# Side-chain changes in a nanobody against ribosomal protein bS6

The target is small ribosomal subunit protein bS6 from Cyanobacteriota.

Target sequence: MTNTYEMMFVLRPDLTQEQVNGQMRKYRDFLKENGAEKVSLEVWGKRRLAYPIQKFQEGIYILTYYTGDGSQVASIERDMRLGEEVLRYLTIKLDSDFDFEEKDIPSAPSTASESPIELPTPAAADSSPTEESSEEEVEVEETETPVEA

Starting nanobody, numbered sequentially along the chain: EVQLVESGGGLVQPGGSLRLSCAASGFSFSIFAMSWVRQAPGKGLEWVATIKASGDTTYYVDSVKGRFTISRDNAKKSLYLQMNSLRAEDTAVYYCARLPNIAILLGNLGMYFHRGQGTLVTVSS

All structures and binding effects described here are computed predictions, and none has been measured.

## 1. K52I and P100Q

This mutant comes out far behind the starting nanobody, which remains the template. Pro100 in CDR3 rests against target Met8, Trp44 and Leu63, while Lys52 in CDR2 has no steady partner. The mutant cannot be placed reliably, plausibly because polar glutamine suits that hydrophobic patch poorly.

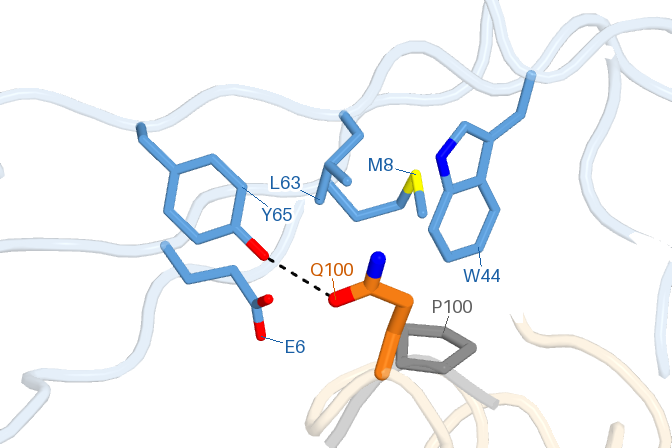
P100Q near target Met8, Trp44 and Leu63, with the old side chain gray, the new one orange and the target blue. Dashes in these pictures mark polar contacts in a single prediction; the text goes by what most predictions agree on, which may be fewer bonds.

## 2. A53R and G110P

Together these changes rank better and enter the template. Ala53 in CDR2 makes no lasting contact, whereas the longer, positive arginine forms a salt bridge with target Asp95 and lies against Phe98. Position 110 in CDR3 only grazes the target before and after. The arginine is the likelier contributor, though the binder also shifts.

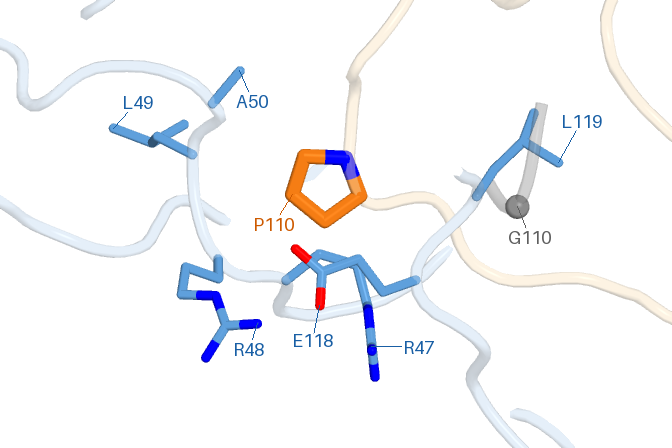
G110P near target Arg47 and Leu119, with the old binder overlaid on the new pose.

## 3. L105V and Y112F

The pair is predicted to be harmless but no help, so the template stands. In CDR3, the shorter Val105 loses leucine's contact with target Ile92, while Phe112 settles against target Trp44 and Arg47, where tyrosine only brushed Arg47. Loss and gain may cancel.

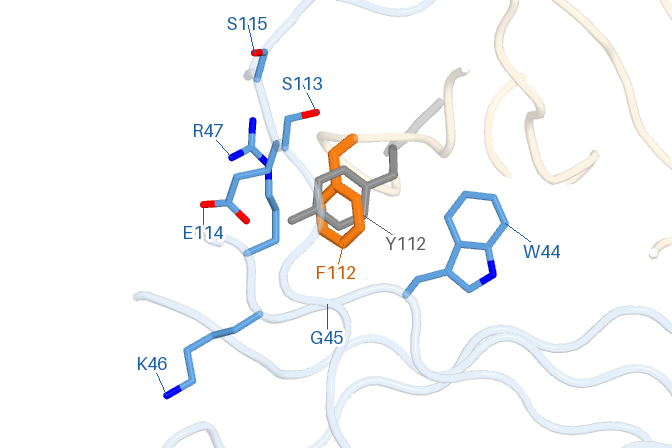
Y112F beside target Trp44 and Arg47.

## 4. P100Y and L106F

This mutant ranks far worse and is dropped. In the template's CDR3, Pro100 fits against target Met8, Trp44 and Leu63, and Leu106 meets target Leu90. No dependable binding mode emerges with the two aromatic rings, which suggests that at least one is too bulky.

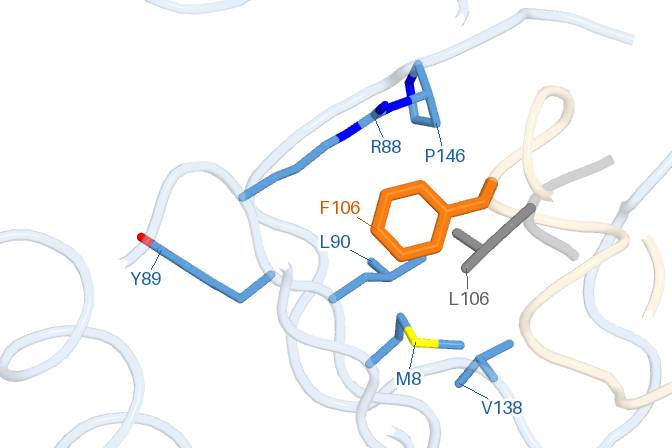
L106F near target Met8 and Leu90.

## 5. I31W and N101K

The prediction puts this pair far behind the template. Ile31 in CDR1 contacts target Tyr65 and Phe98, and Asn101 in CDR3 hydrogen-bonds to target Glu6 through both backbone and side chain. The mutant's placement is uncertain. Lysine may miss asparagine's geometry despite its complementary charge, or tryptophan may crowd its neighbors.

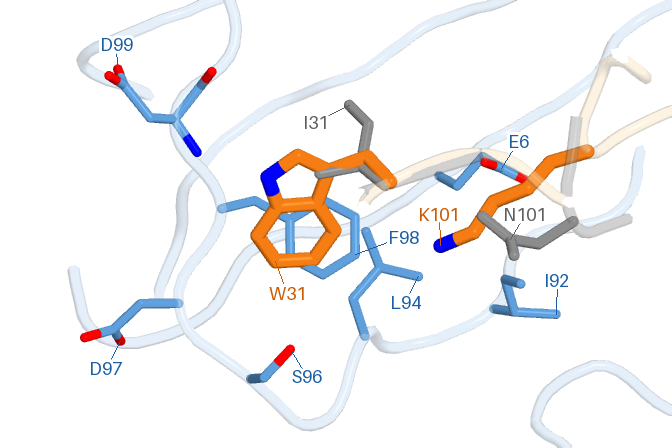
I31W and N101K overlaid on the earlier pose, near target Glu6, Leu94 and Phe98.

## 6. N108I and M111F

These CDR3 changes are predicted to be very harmful together. Asn108 only skims target Ala50, while Met111 leans on target Tyr61. A rigid ring may fit less well than flexible methionine, but without a reliable model of the complex the cause stays open.

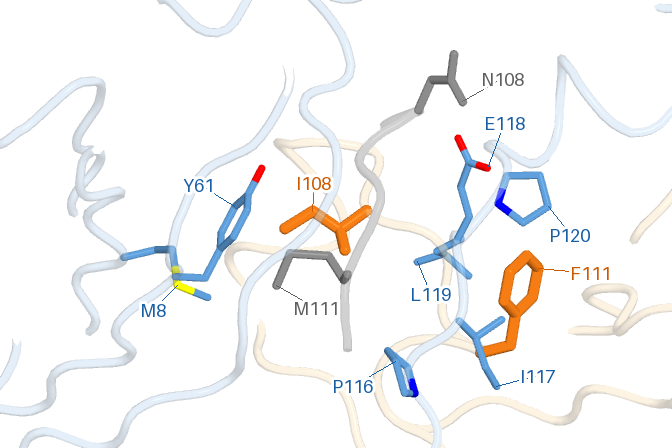
N108I and M111F overlaid on the earlier pose, near target Met8 and Tyr61.

## 7. S54G and L105V

This mutant comes out ahead and becomes the template. Position 54 in CDR2 has no steady partner either way, and Val105 in CDR3 loosens the contact with target Ile92, so local contacts do not explain the gain. It may come from a repositioning that lets Gly26 and Ser28 in CDR1 hydrogen-bond to target Lys103 and the Glu101 backbone, respectively.

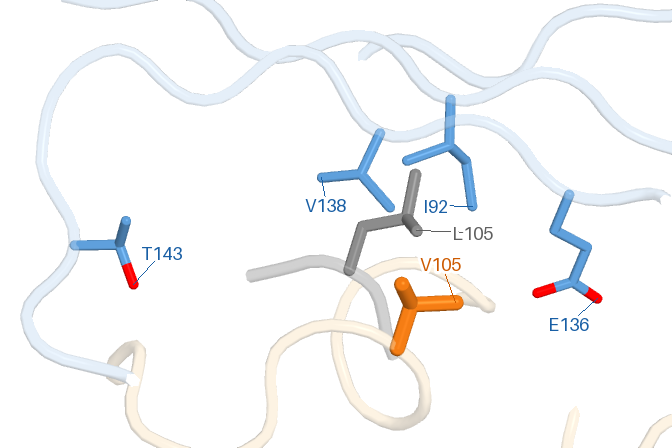
L105V beside target Ile92.

## 8. M111R and F113R

With two new arginines in CDR3, the binder ranks worse. Both reach target Trp44 from previously little-engaged positions, and Arg113 pairs with target Glu42, though close to the positive Lys103. Meanwhile the binder moves, separating its Gly26, Phe32 and Arg53 from target Lys103, Trp44 and Asp95, respectively. Those losses seem to outweigh the new contacts.

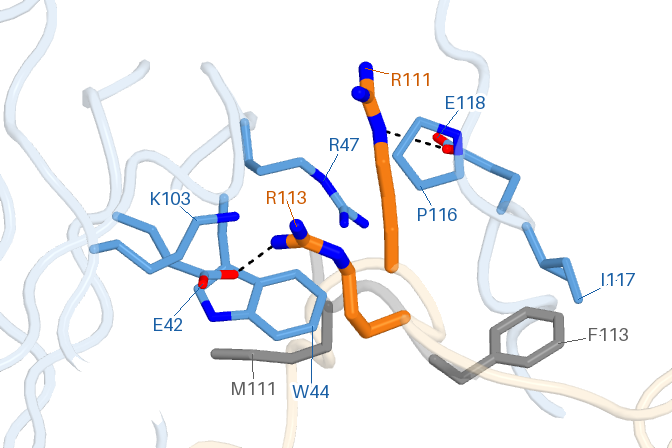
M111R and F113R near target Glu42, Trp44 and Lys103, with the old binder overlaid on the new pose.

## 9. I102L and P110E

The ranking is about level, and neither change is kept. Leu102 in CDR3 retains the backbone hydrogen bond to target Glu6 and the packing against Met8 and Ile92, but gives up Met7 and Leu90. Glu110 finds no partner where proline had only glancing ones. Position 102 appears to accept a similar aliphatic side chain.

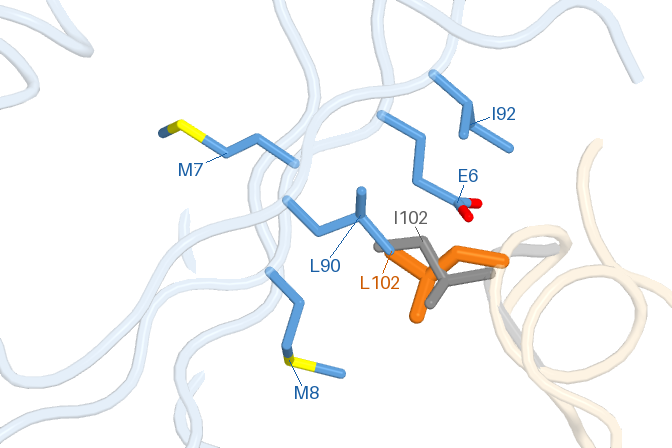
I102L near target Glu6, Met8 and Ile92, with the old binder overlaid on the new pose.

## 10. P110G and F113D

This mutant ranks far better, and both CDR3 changes join the template. The restored Gly110 stays peripheral. Asp113 lies against target Trp44, which phenylalanine only grazed, but sits near the like-charged Glu42, hardly an obvious advantage.

The benefit may instead lie in the adjusted orientation. Framework Arg115 gains a salt bridge to target Glu42, binder Ile31 reaches target Leu94, and binder Ser28 moves its hydrogen bond along the target backbone from Glu101 to Asp99. Neither change can be credited alone.

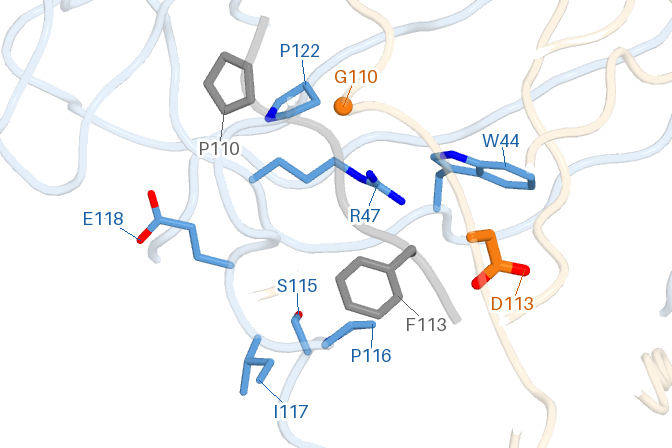
P110G and F113D near target Trp44, Arg47 and Ile117.

## 11. F32S and M111G

The pair falls behind in the prediction. Phe32 in CDR1 covers target Trp44, Leu63 and Tyr65, and serine holds none of them. Gly111 in CDR3 keeps the backbone hydrogen bond to target Trp44 but loses methionine's contacts with Met8 and Tyr61. New framework contacts with target Leu119 apparently fail to replace this hydrophobic packing.

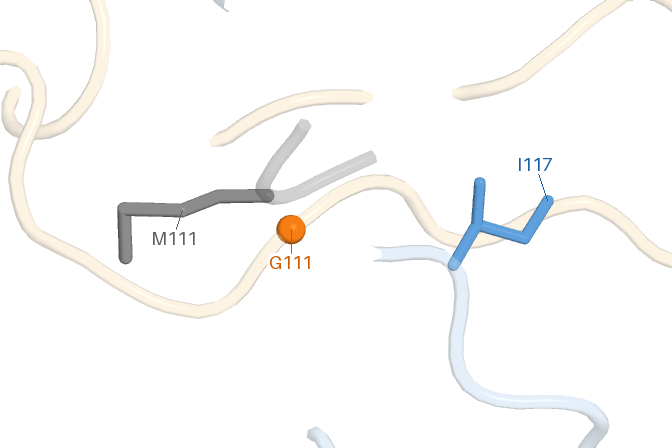
M111G near target Ile117, with the old binder overlaid on the new pose.

## 12. R98P and Y112F

This mutant ranks far worse than the template. Proline at the base of CDR3 removes Arg98's salt bridge to target Glu42 and most of its contact with Trp44. Binder positions 111 and 112 also lose their backbone hydrogen bonds to target Trp44 and Arg47. Since Y112F is tolerated in mutant 3, albeit in another background, suspicion falls mainly on proline.

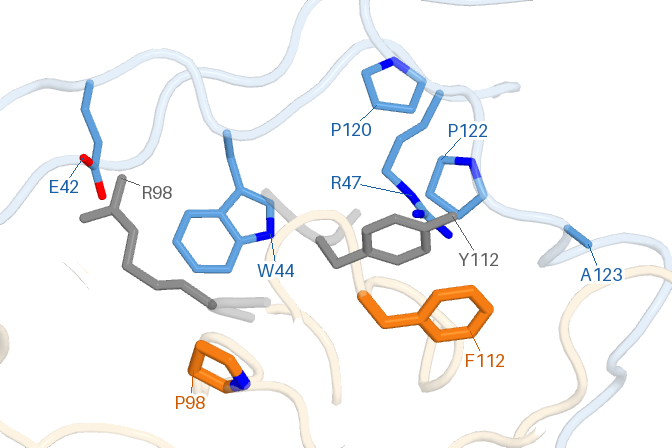
R98P and Y112F near target Glu42, Trp44 and Arg47.

## 13. Y59T and N101H

The combination is predicted to be strongly harmful. Position 59 in CDR2 has no steady contact in either form. His101 in CDR3 keeps the backbone hydrogen bond to target Glu6 but loses the side-chain one, and the shifted binder forfeits its Arg53 and Arg115 salt bridges. As in mutant 5, asparagine's particular fit seems to matter.

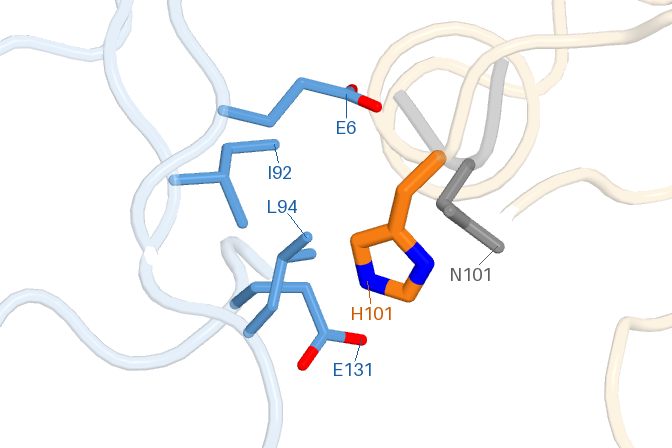
N101H near target Glu6, Ile92 and Leu94, with the old binder overlaid on the new pose.

## 14. R53G and I102N

These changes leave the binder far behind, with no trustworthy modelled complex. Glycine removes the CDR2 side chain that engages target Asp95 and Phe98. Asparagine puts a polar amide where Ile102 nestles among target Met8, Leu90 and Ile92. Either loss could be responsible.

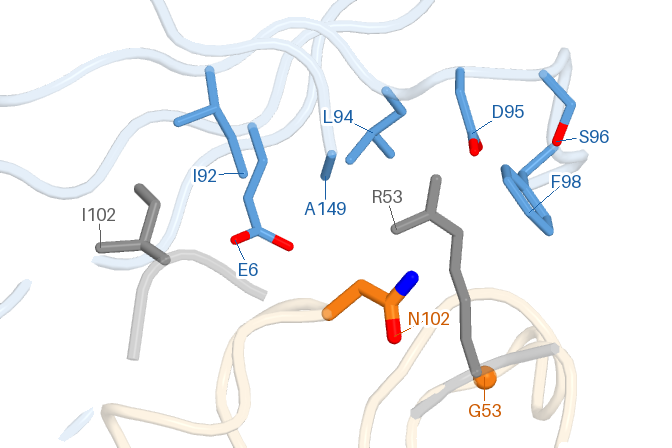
R53G and I102N overlaid on the earlier pose, near target Ile92, Asp95 and Phe98.

## 15. G26D and R98Q

The mutant ranks worse and is set aside. Asp26 in CDR1 replaces a light touch on target Lys103 with a negative charge near Glu101. Gln98 in CDR3 still lies on target Trp44 but cannot form the salt bridge to Glu42. Both changes plausibly weaken charge complementarity.

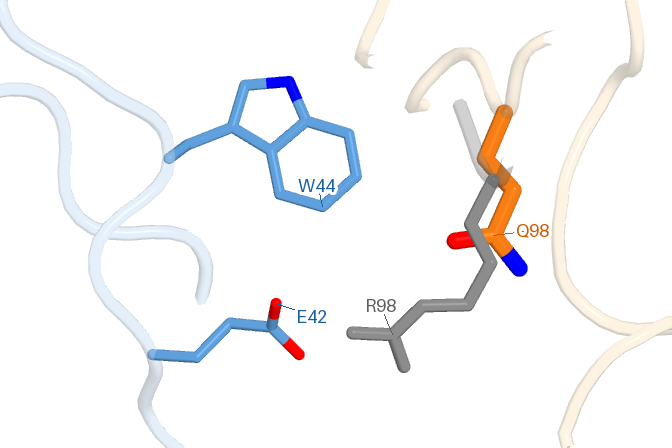
R98Q beside target Glu42 and Trp44.

## What bS6 wants from a binder

Mutant 10 is the best overall and ranks far above the start in the prediction. It carries A53R, S54G, L105V and F113D, with position 110 back to glycine.

Final sequence: EVQLVESGGGLVQPGGSLRLSCAASGFSFSIFAMSWVRQAPGKGLEWVATIKRGGDTTYYVDSVKGRFTISRDNAKKSLYLQMNSLRAEDTAVYYCARLPNIAIVLGNLGMYDHRGQGTLVTVSS

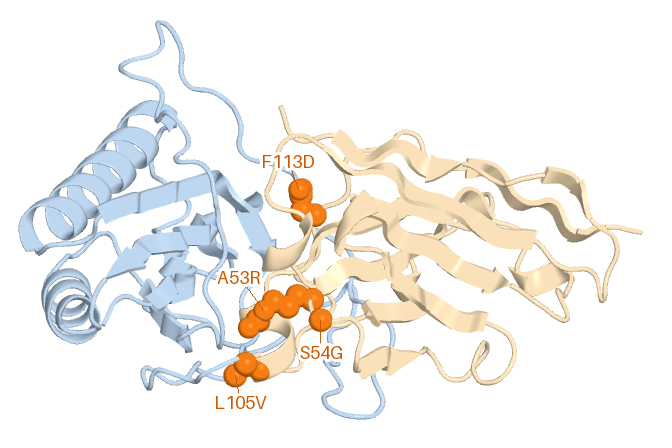
The final complex, with the target pale blue, the binder pale orange and side chains that differ from the start as orange spheres.

The predictions favor hydrophobic side chains of fitting size over the target's strands: Phe32 and compact Pro100 on target Trp44 and Leu63, isoleucine or leucine at 102 on Met8 and Ile92, Met111 on Tyr61, and Ile31 between Tyr65 and the loop residue Phe98.

Around this core, they favor polar partners for the target's acids: Asn101 for Glu6, Arg53 for Asp95, and Arg98 and Arg115 for Glu42. Because the changes come in pairs, these individual roles are inferences.

They disfavor stripping or enlarging the core side chains, making them polar, and removing the salt bridges. A new local contact is best avoided when it displaces established ones elsewhere.